Mutations at a nanobody interface with a Rikenellaceae thioredoxin

An arginine on a β-strand stood out at the site on the target, a thioredoxin from Rikenellaceae: aromatic side chains from both CDR1 and CDR3 of the starting nanobody rested against it. All structures and binding changes described here were predicted by a computational model, not observed.

Target sequence: MSDFDGIIHSERLMLVDFYATWCGACKAMDPTLDRVALAMSDMVTIVRIDTSSASSRELVRRYNIVAVPTLMLFFRGECLWRDSGIVSFDRLRSVIRRNRAISRY

Starting binder, numbered sequentially along the chain: QVQLQESGGGLVQPGGSLRLSCAASGSISSIYAMGWYRQAPGKQREQVATIYGRDVKFYADSVKGRFTISRDNAKNTVYLQMNSLKPEDTAVYYCNAKRFGGGGGNLDSWGQGTQVTVSS

Each trial mutated the best binder so far, called the working design, and was compared with it.

Trial 1 introduced V56T/G102N. Binder Val56, in CDR2, lay against target Ser10, Arg12, Met14 and Thr45, while Gly102, in CDR3, grazed target Asp30. Recognition was predicted to deteriorate sharply. No reliable pose emerged. A hydroxyl may have been unwelcome beside Met14, or the loop may have needed glycine's flexibility.

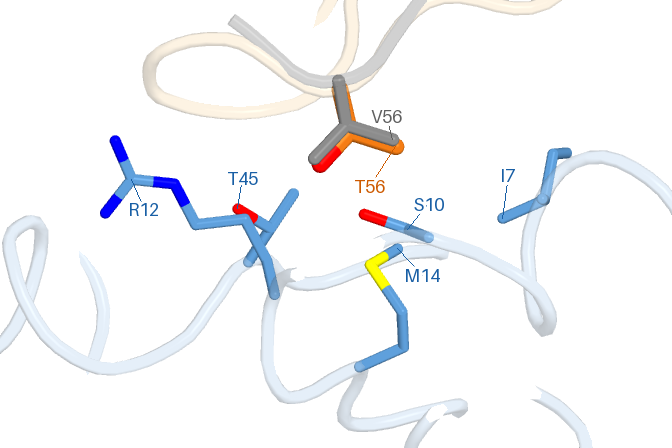
V56T laid onto the earlier pose near target Ser10, Arg12, Met14 and Thr45, with the old side chain gray, the new one orange and target residues blue. In every panel, a dashed line is a polar contact in that particular model; the description keeps to bonds found in a majority of the models.

Trial 2 applied Y32E to the CDR1 tyrosine resting on target Arg48. The variant looked like a far worse binder in the model, which could not place it confidently. Although glutamate can pair with arginine, this position probably benefited more from a flat ring than from an opposite charge.

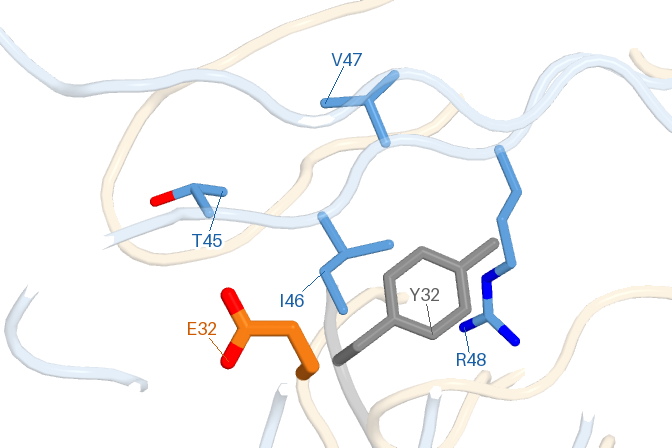
Y32E near target Ile46, Val47 and Arg48.

Trial 3 tested F100R in CDR3, where the phenylalanine nestled among target Leu33, Asp34, Ala37, Ile46 and Arg48. The mutant was expected to bind much less avidly. It had no dependable pose, plausibly because a positive charge suited neither this largely nonpolar patch between helix and strand nor the neighboring Arg48.

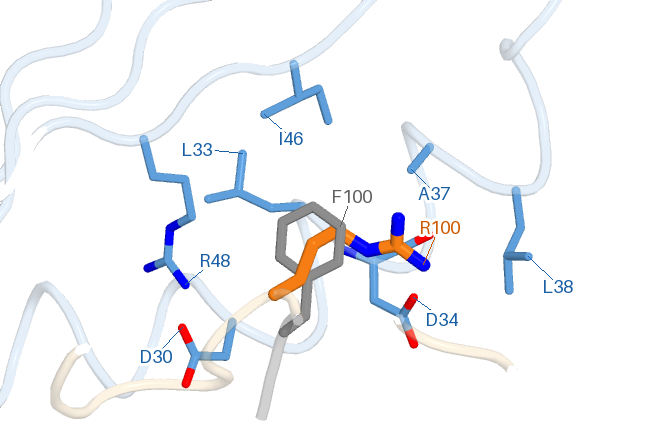
F100R laid onto the earlier pose near target Leu33, Asp34, Ala37, Ile46 and Arg48.

Trial 4 made L107I, at a CDR3 leucine that only brushed target Arg48. The model suggested that affinity stayed about where it was. Isoleucine packed against target Tyr19, apparently an even exchange between similar side chains at the edge of the interface. The starting binder remained the working design.

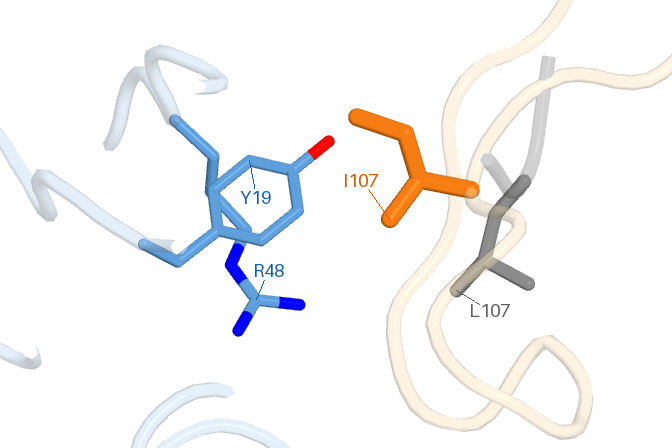
L107I near target Tyr19 and Arg48.

Trial 5 combined F58N/G104S. Binder Phe58, in CDR2, packed against target Asp3 and Ile7, and the backbone of Gly104, in CDR3, hydrogen-bonded to target Asp30. The prediction was a large reduction in binding. With no trustworthy pose, a polar amide beside Ile7 and a less flexible CDR3 were both possible causes.

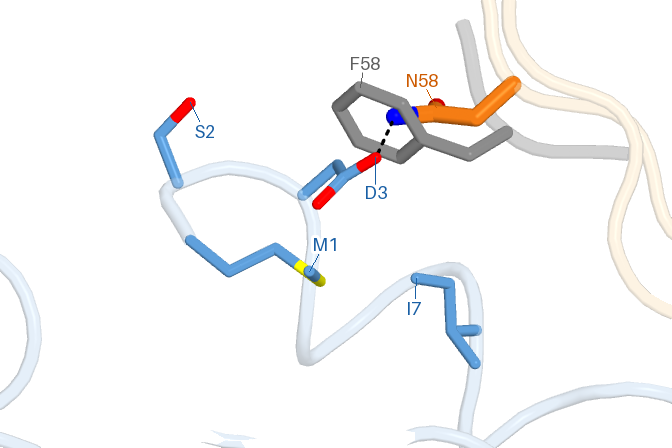
F58N near target Asp3 and Ile7.

Trial 6 made F58A alone, removing the ring that lay against target Asp3 and Ile7. The binder was greatly improved in predicted binding and became the working design. Alanine kept both contacts. Binder Val56 now reached Ile7 too, and framework Lys64 formed a salt bridge with Asp3, although binder Arg54 lost its packing on target Ser41 and Gly103 its backbone hydrogen bond to Asp30. The smaller side chain probably let the target's N-terminal segment settle closer.

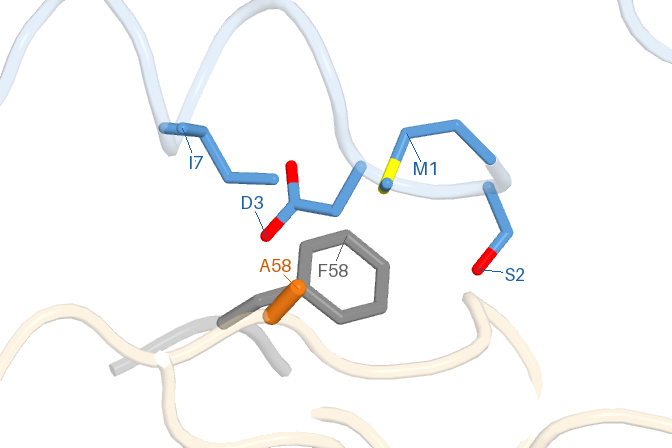
F58A near target Asp3 and Ile7.

Trial 7 added Y32H/Y59K. Binder Tyr32 rested on target Arg48, and Tyr59, in CDR2, skimmed target Ser2 and Asp3. Recognition was predicted to improve, and both mutations were carried forward. His32 kept a ring on Arg48, and Lys59 made a backbone hydrogen bond to Asp3. In CDR3, Gly104 gained backbone hydrogen bonds to target Asp30 and Arg48, as did Gly105 to Arg48. A smaller ring may have made room for that loop, and lysine may have suited the acidic Asp3, but neither mutation could be credited separately.

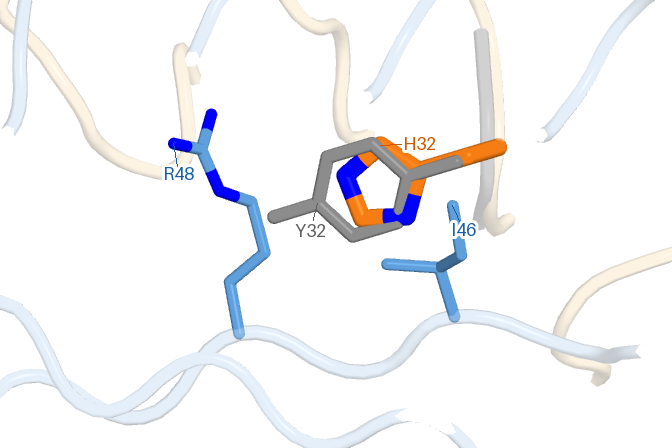
Y32H near target Ile46 and Arg48.

Trial 8 applied H32Y/A58F, reversing the changes at the binder residues touching target Arg48 and target Asp3 and Ile7, respectively. The variant looked like a much poorer binder in the model. No reliable pose was found. This fitted the earlier preference for alanine at position 58 and suggested that Lys59 was not sufficient by itself, but it did not isolate position 32.

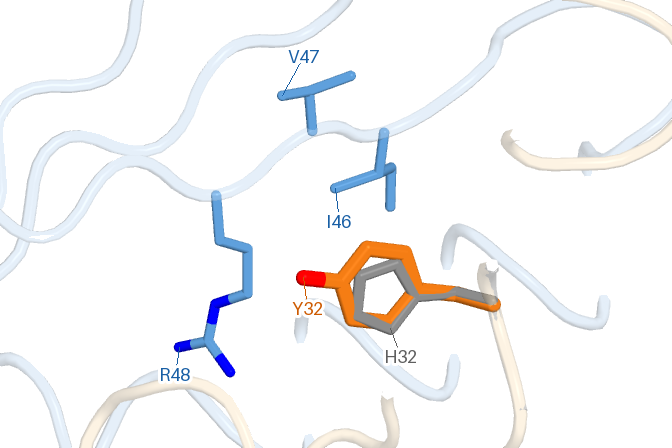
H32Y near target Ile46, Val47 and Arg48.

Trial 9 tested D55K/G105F. Binder Asp55, in CDR2, formed a salt bridge with target Arg12, and the Gly105 backbone hydrogen-bonded to target Arg48. The mutant was expected to bind far less avidly. It could not be placed with confidence. Lysine would have faced a like charge, and phenylalanine may have crowded a closely fitting loop.

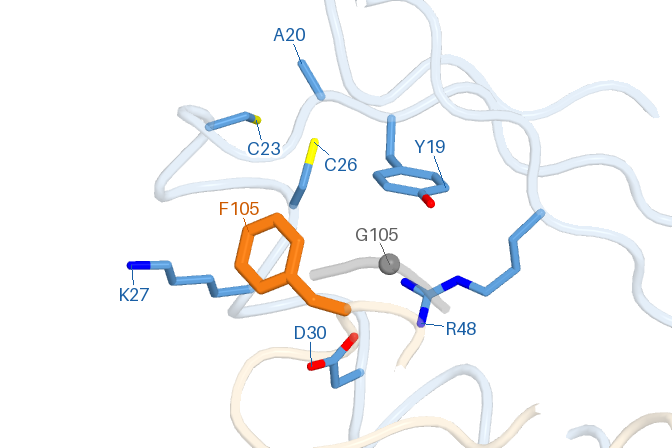
G105F laid onto the earlier pose near target Tyr19, Cys26, Lys27, Asp30 and Arg48.

Trial 10 introduced G104N/G105E. Both binder glycines hydrogen-bonded through their backbones to target Arg48, and Gly104 also to target Asp30. The model suggested a much lower affinity. The pose became uncertain. Added side chains may have disturbed the backbone shape behind those bonds, and glutamate may have been repelled by Asp30.

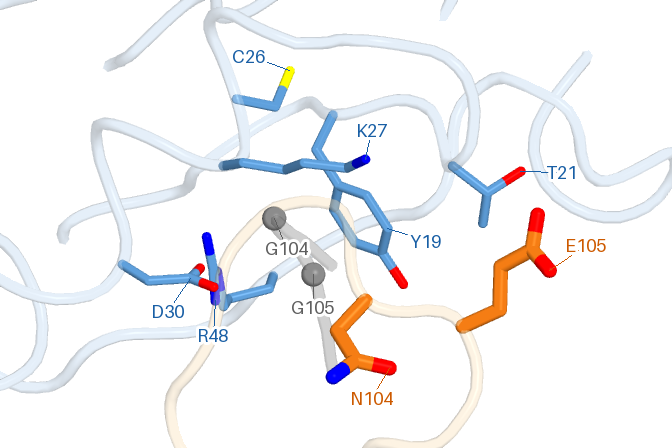
G104N/G105E laid onto the earlier pose near target Tyr19, Lys27, Asp30 and Arg48.

Trial 11 paired V56N/G102N. Binder Val56 by now sat among target Ile7, Ser10, Arg12, Met14 and Thr45, and the Gly102 backbone hydrogen-bonded to target Asp30. Predicted binding fell steeply. No dependable pose remained. Position 56 had again been made polar, but G102N was shared with trial 1 and could have explained both results.

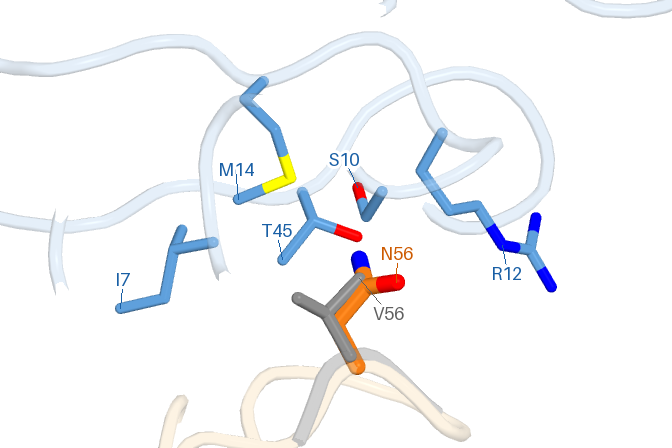
V56N laid onto the earlier pose near target Ile7, Ser10, Arg12, Met14 and Thr45.

Trial 12 made K59R/G101S. Binder Lys59 had a backbone hydrogen bond to target Asp3, while Gly101, in CDR3, lightly touched target Asp30. The binder was impaired in predicted binding, though not drastically. Ser101 hydrogen-bonded to Asp30, but Arg59 only grazed Asp3, and binder Gly104 lost its backbone bond to target Arg48. The new bond apparently did not offset these losses, which could not be assigned to either mutation alone.

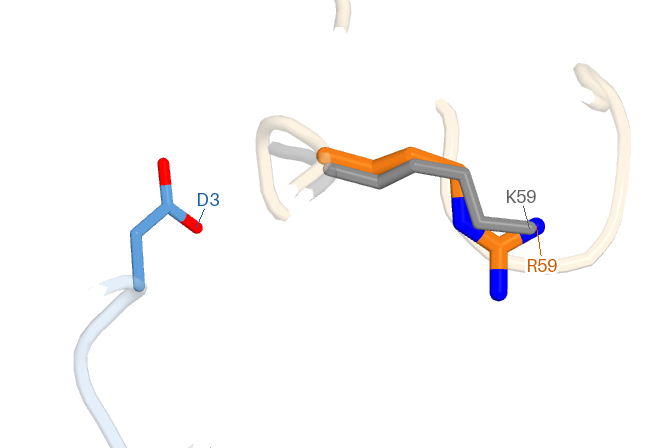
K59R near target Asp3.

Trial 13 combined D55T/G105V, again replacing the binder aspartate paired with target Arg12 and a glycine backbone-bonded to target Arg48. Recognition was predicted to deteriorate severely. The model gave no convincing pose. Threonine avoided charge repulsion but still gave up the salt bridge, and β-branched valine restricts backbone shape, so either could have been responsible.

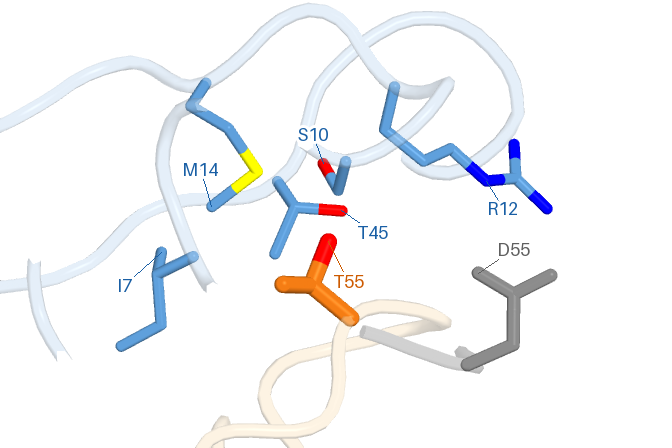
D55T laid onto the earlier pose near target Ser10, Arg12 and Met14.

Trial 14 tested Y52V/K59N. Binder Tyr52, in CDR2, covered target Met1, Ile7 and Val47, and the Lys59 backbone bonded to target Asp3. The variant looked like a far weaker binder in the model. Its placement was unreliable. Valine may have been too short to span the nonpolar patch, while asparagine removed a positive charge near Asp3.

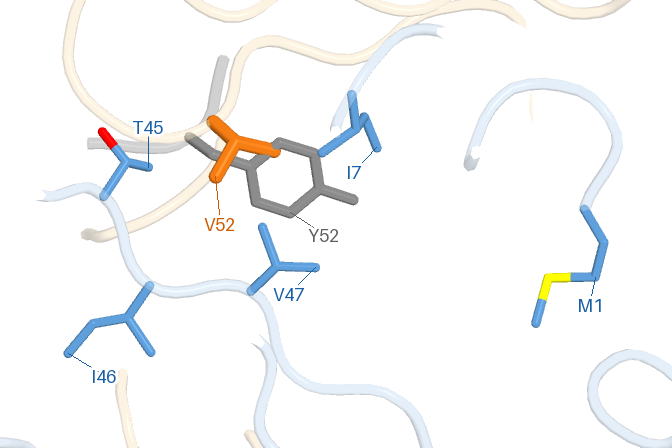
Y52V near target Met1, Ile7 and Val47.

Trial 15 applied S30T/Y52M. Binder Ser30, in CDR1, hydrogen-bonded to target Asp34, and Tyr52 lay across target Met1, Ile7 and Val47. The mutant was expected to bind much less avidly. No secure pose was obtained. Threonine retained a hydroxyl, which made loss of the aromatic ring a plausible cause, although its extra methyl group could not be ruled out.

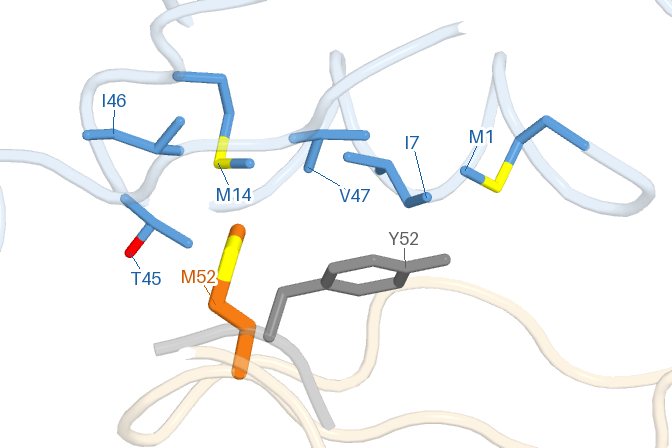
Y52M laid onto the earlier pose near target Met1, Ile7 and Val47.

Trial 16 made N106S in CDR3. The asparagine hydrogen-bonded through its backbone to target Tyr19 and through its side chain to the backbone of target Arg48. The model suggested that affinity dropped far below that of the working design. There was no reliable pose. Serine was probably too short to reach the Arg48 backbone and anchor the loop.

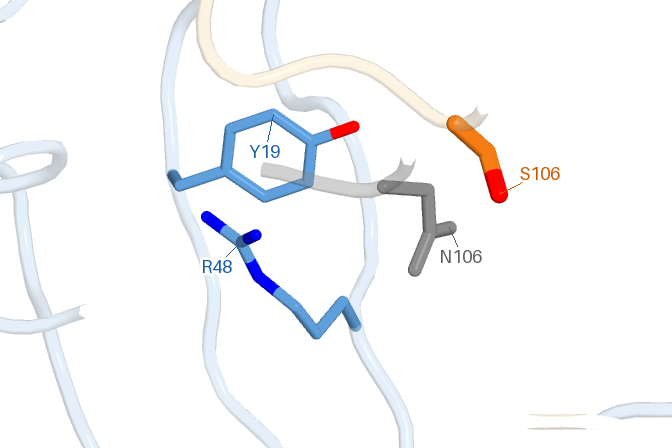
N106S near target Tyr19 and Arg48.

The best design overall was that of trial 7, carrying Y32H/F58A/Y59K. It was predicted to bind far better than the starting nanobody, and its interface was modelled with confidence.

Final binder: QVQLQESGGGLVQPGGSLRLSCAASGSISSIHAMGWYRQAPGKQREQVATIYGRDVKAKADSVKGRFTISRDNAKNTVYLQMNSLKPEDTAVYYCNAKRFGGGGGNLDSWGQGTQVTVSS

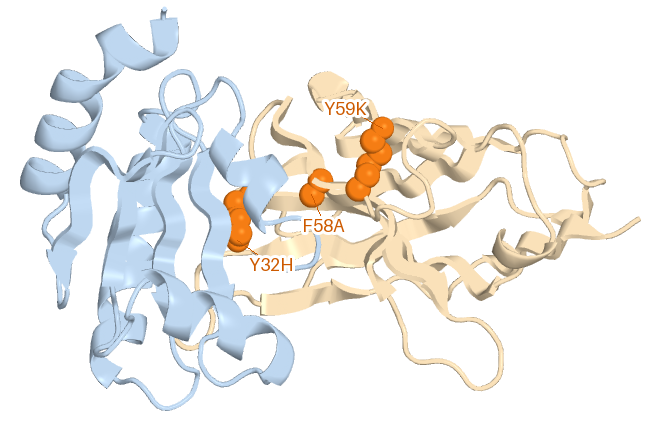
The whole final complex, with the target pale blue, the binder pale orange and side chains that differ from the start shown as orange spheres.

Around target Arg48, the predictions favored a ring at binder position 32, phenylalanine at 100 in the patch formed by target Leu33, Ala37 and Ile46, and asparagine at 106 to reach the target backbone. Single mutations argued against glutamate, arginine and serine at those positions, respectively. Near target Asp3 and Ile7, the clearest gain came from a small alanine in place of phenylalanine at binder position 58, with Lys59 and Lys64 engaging Asp3 in the best design.

Other preferences rested on paired mutations and were less certain. The predictions favored keeping binder Tyr52 over target Met1, Ile7 and Val47, an acidic Asp55 opposite target Arg12, and a nonpolar Val56 beside target Met14. They also favored leaving the CDR3 glycines free of side chains, with their backbone available to target Asp30 and Arg48, since every variant that replaced one was predicted to bind worse.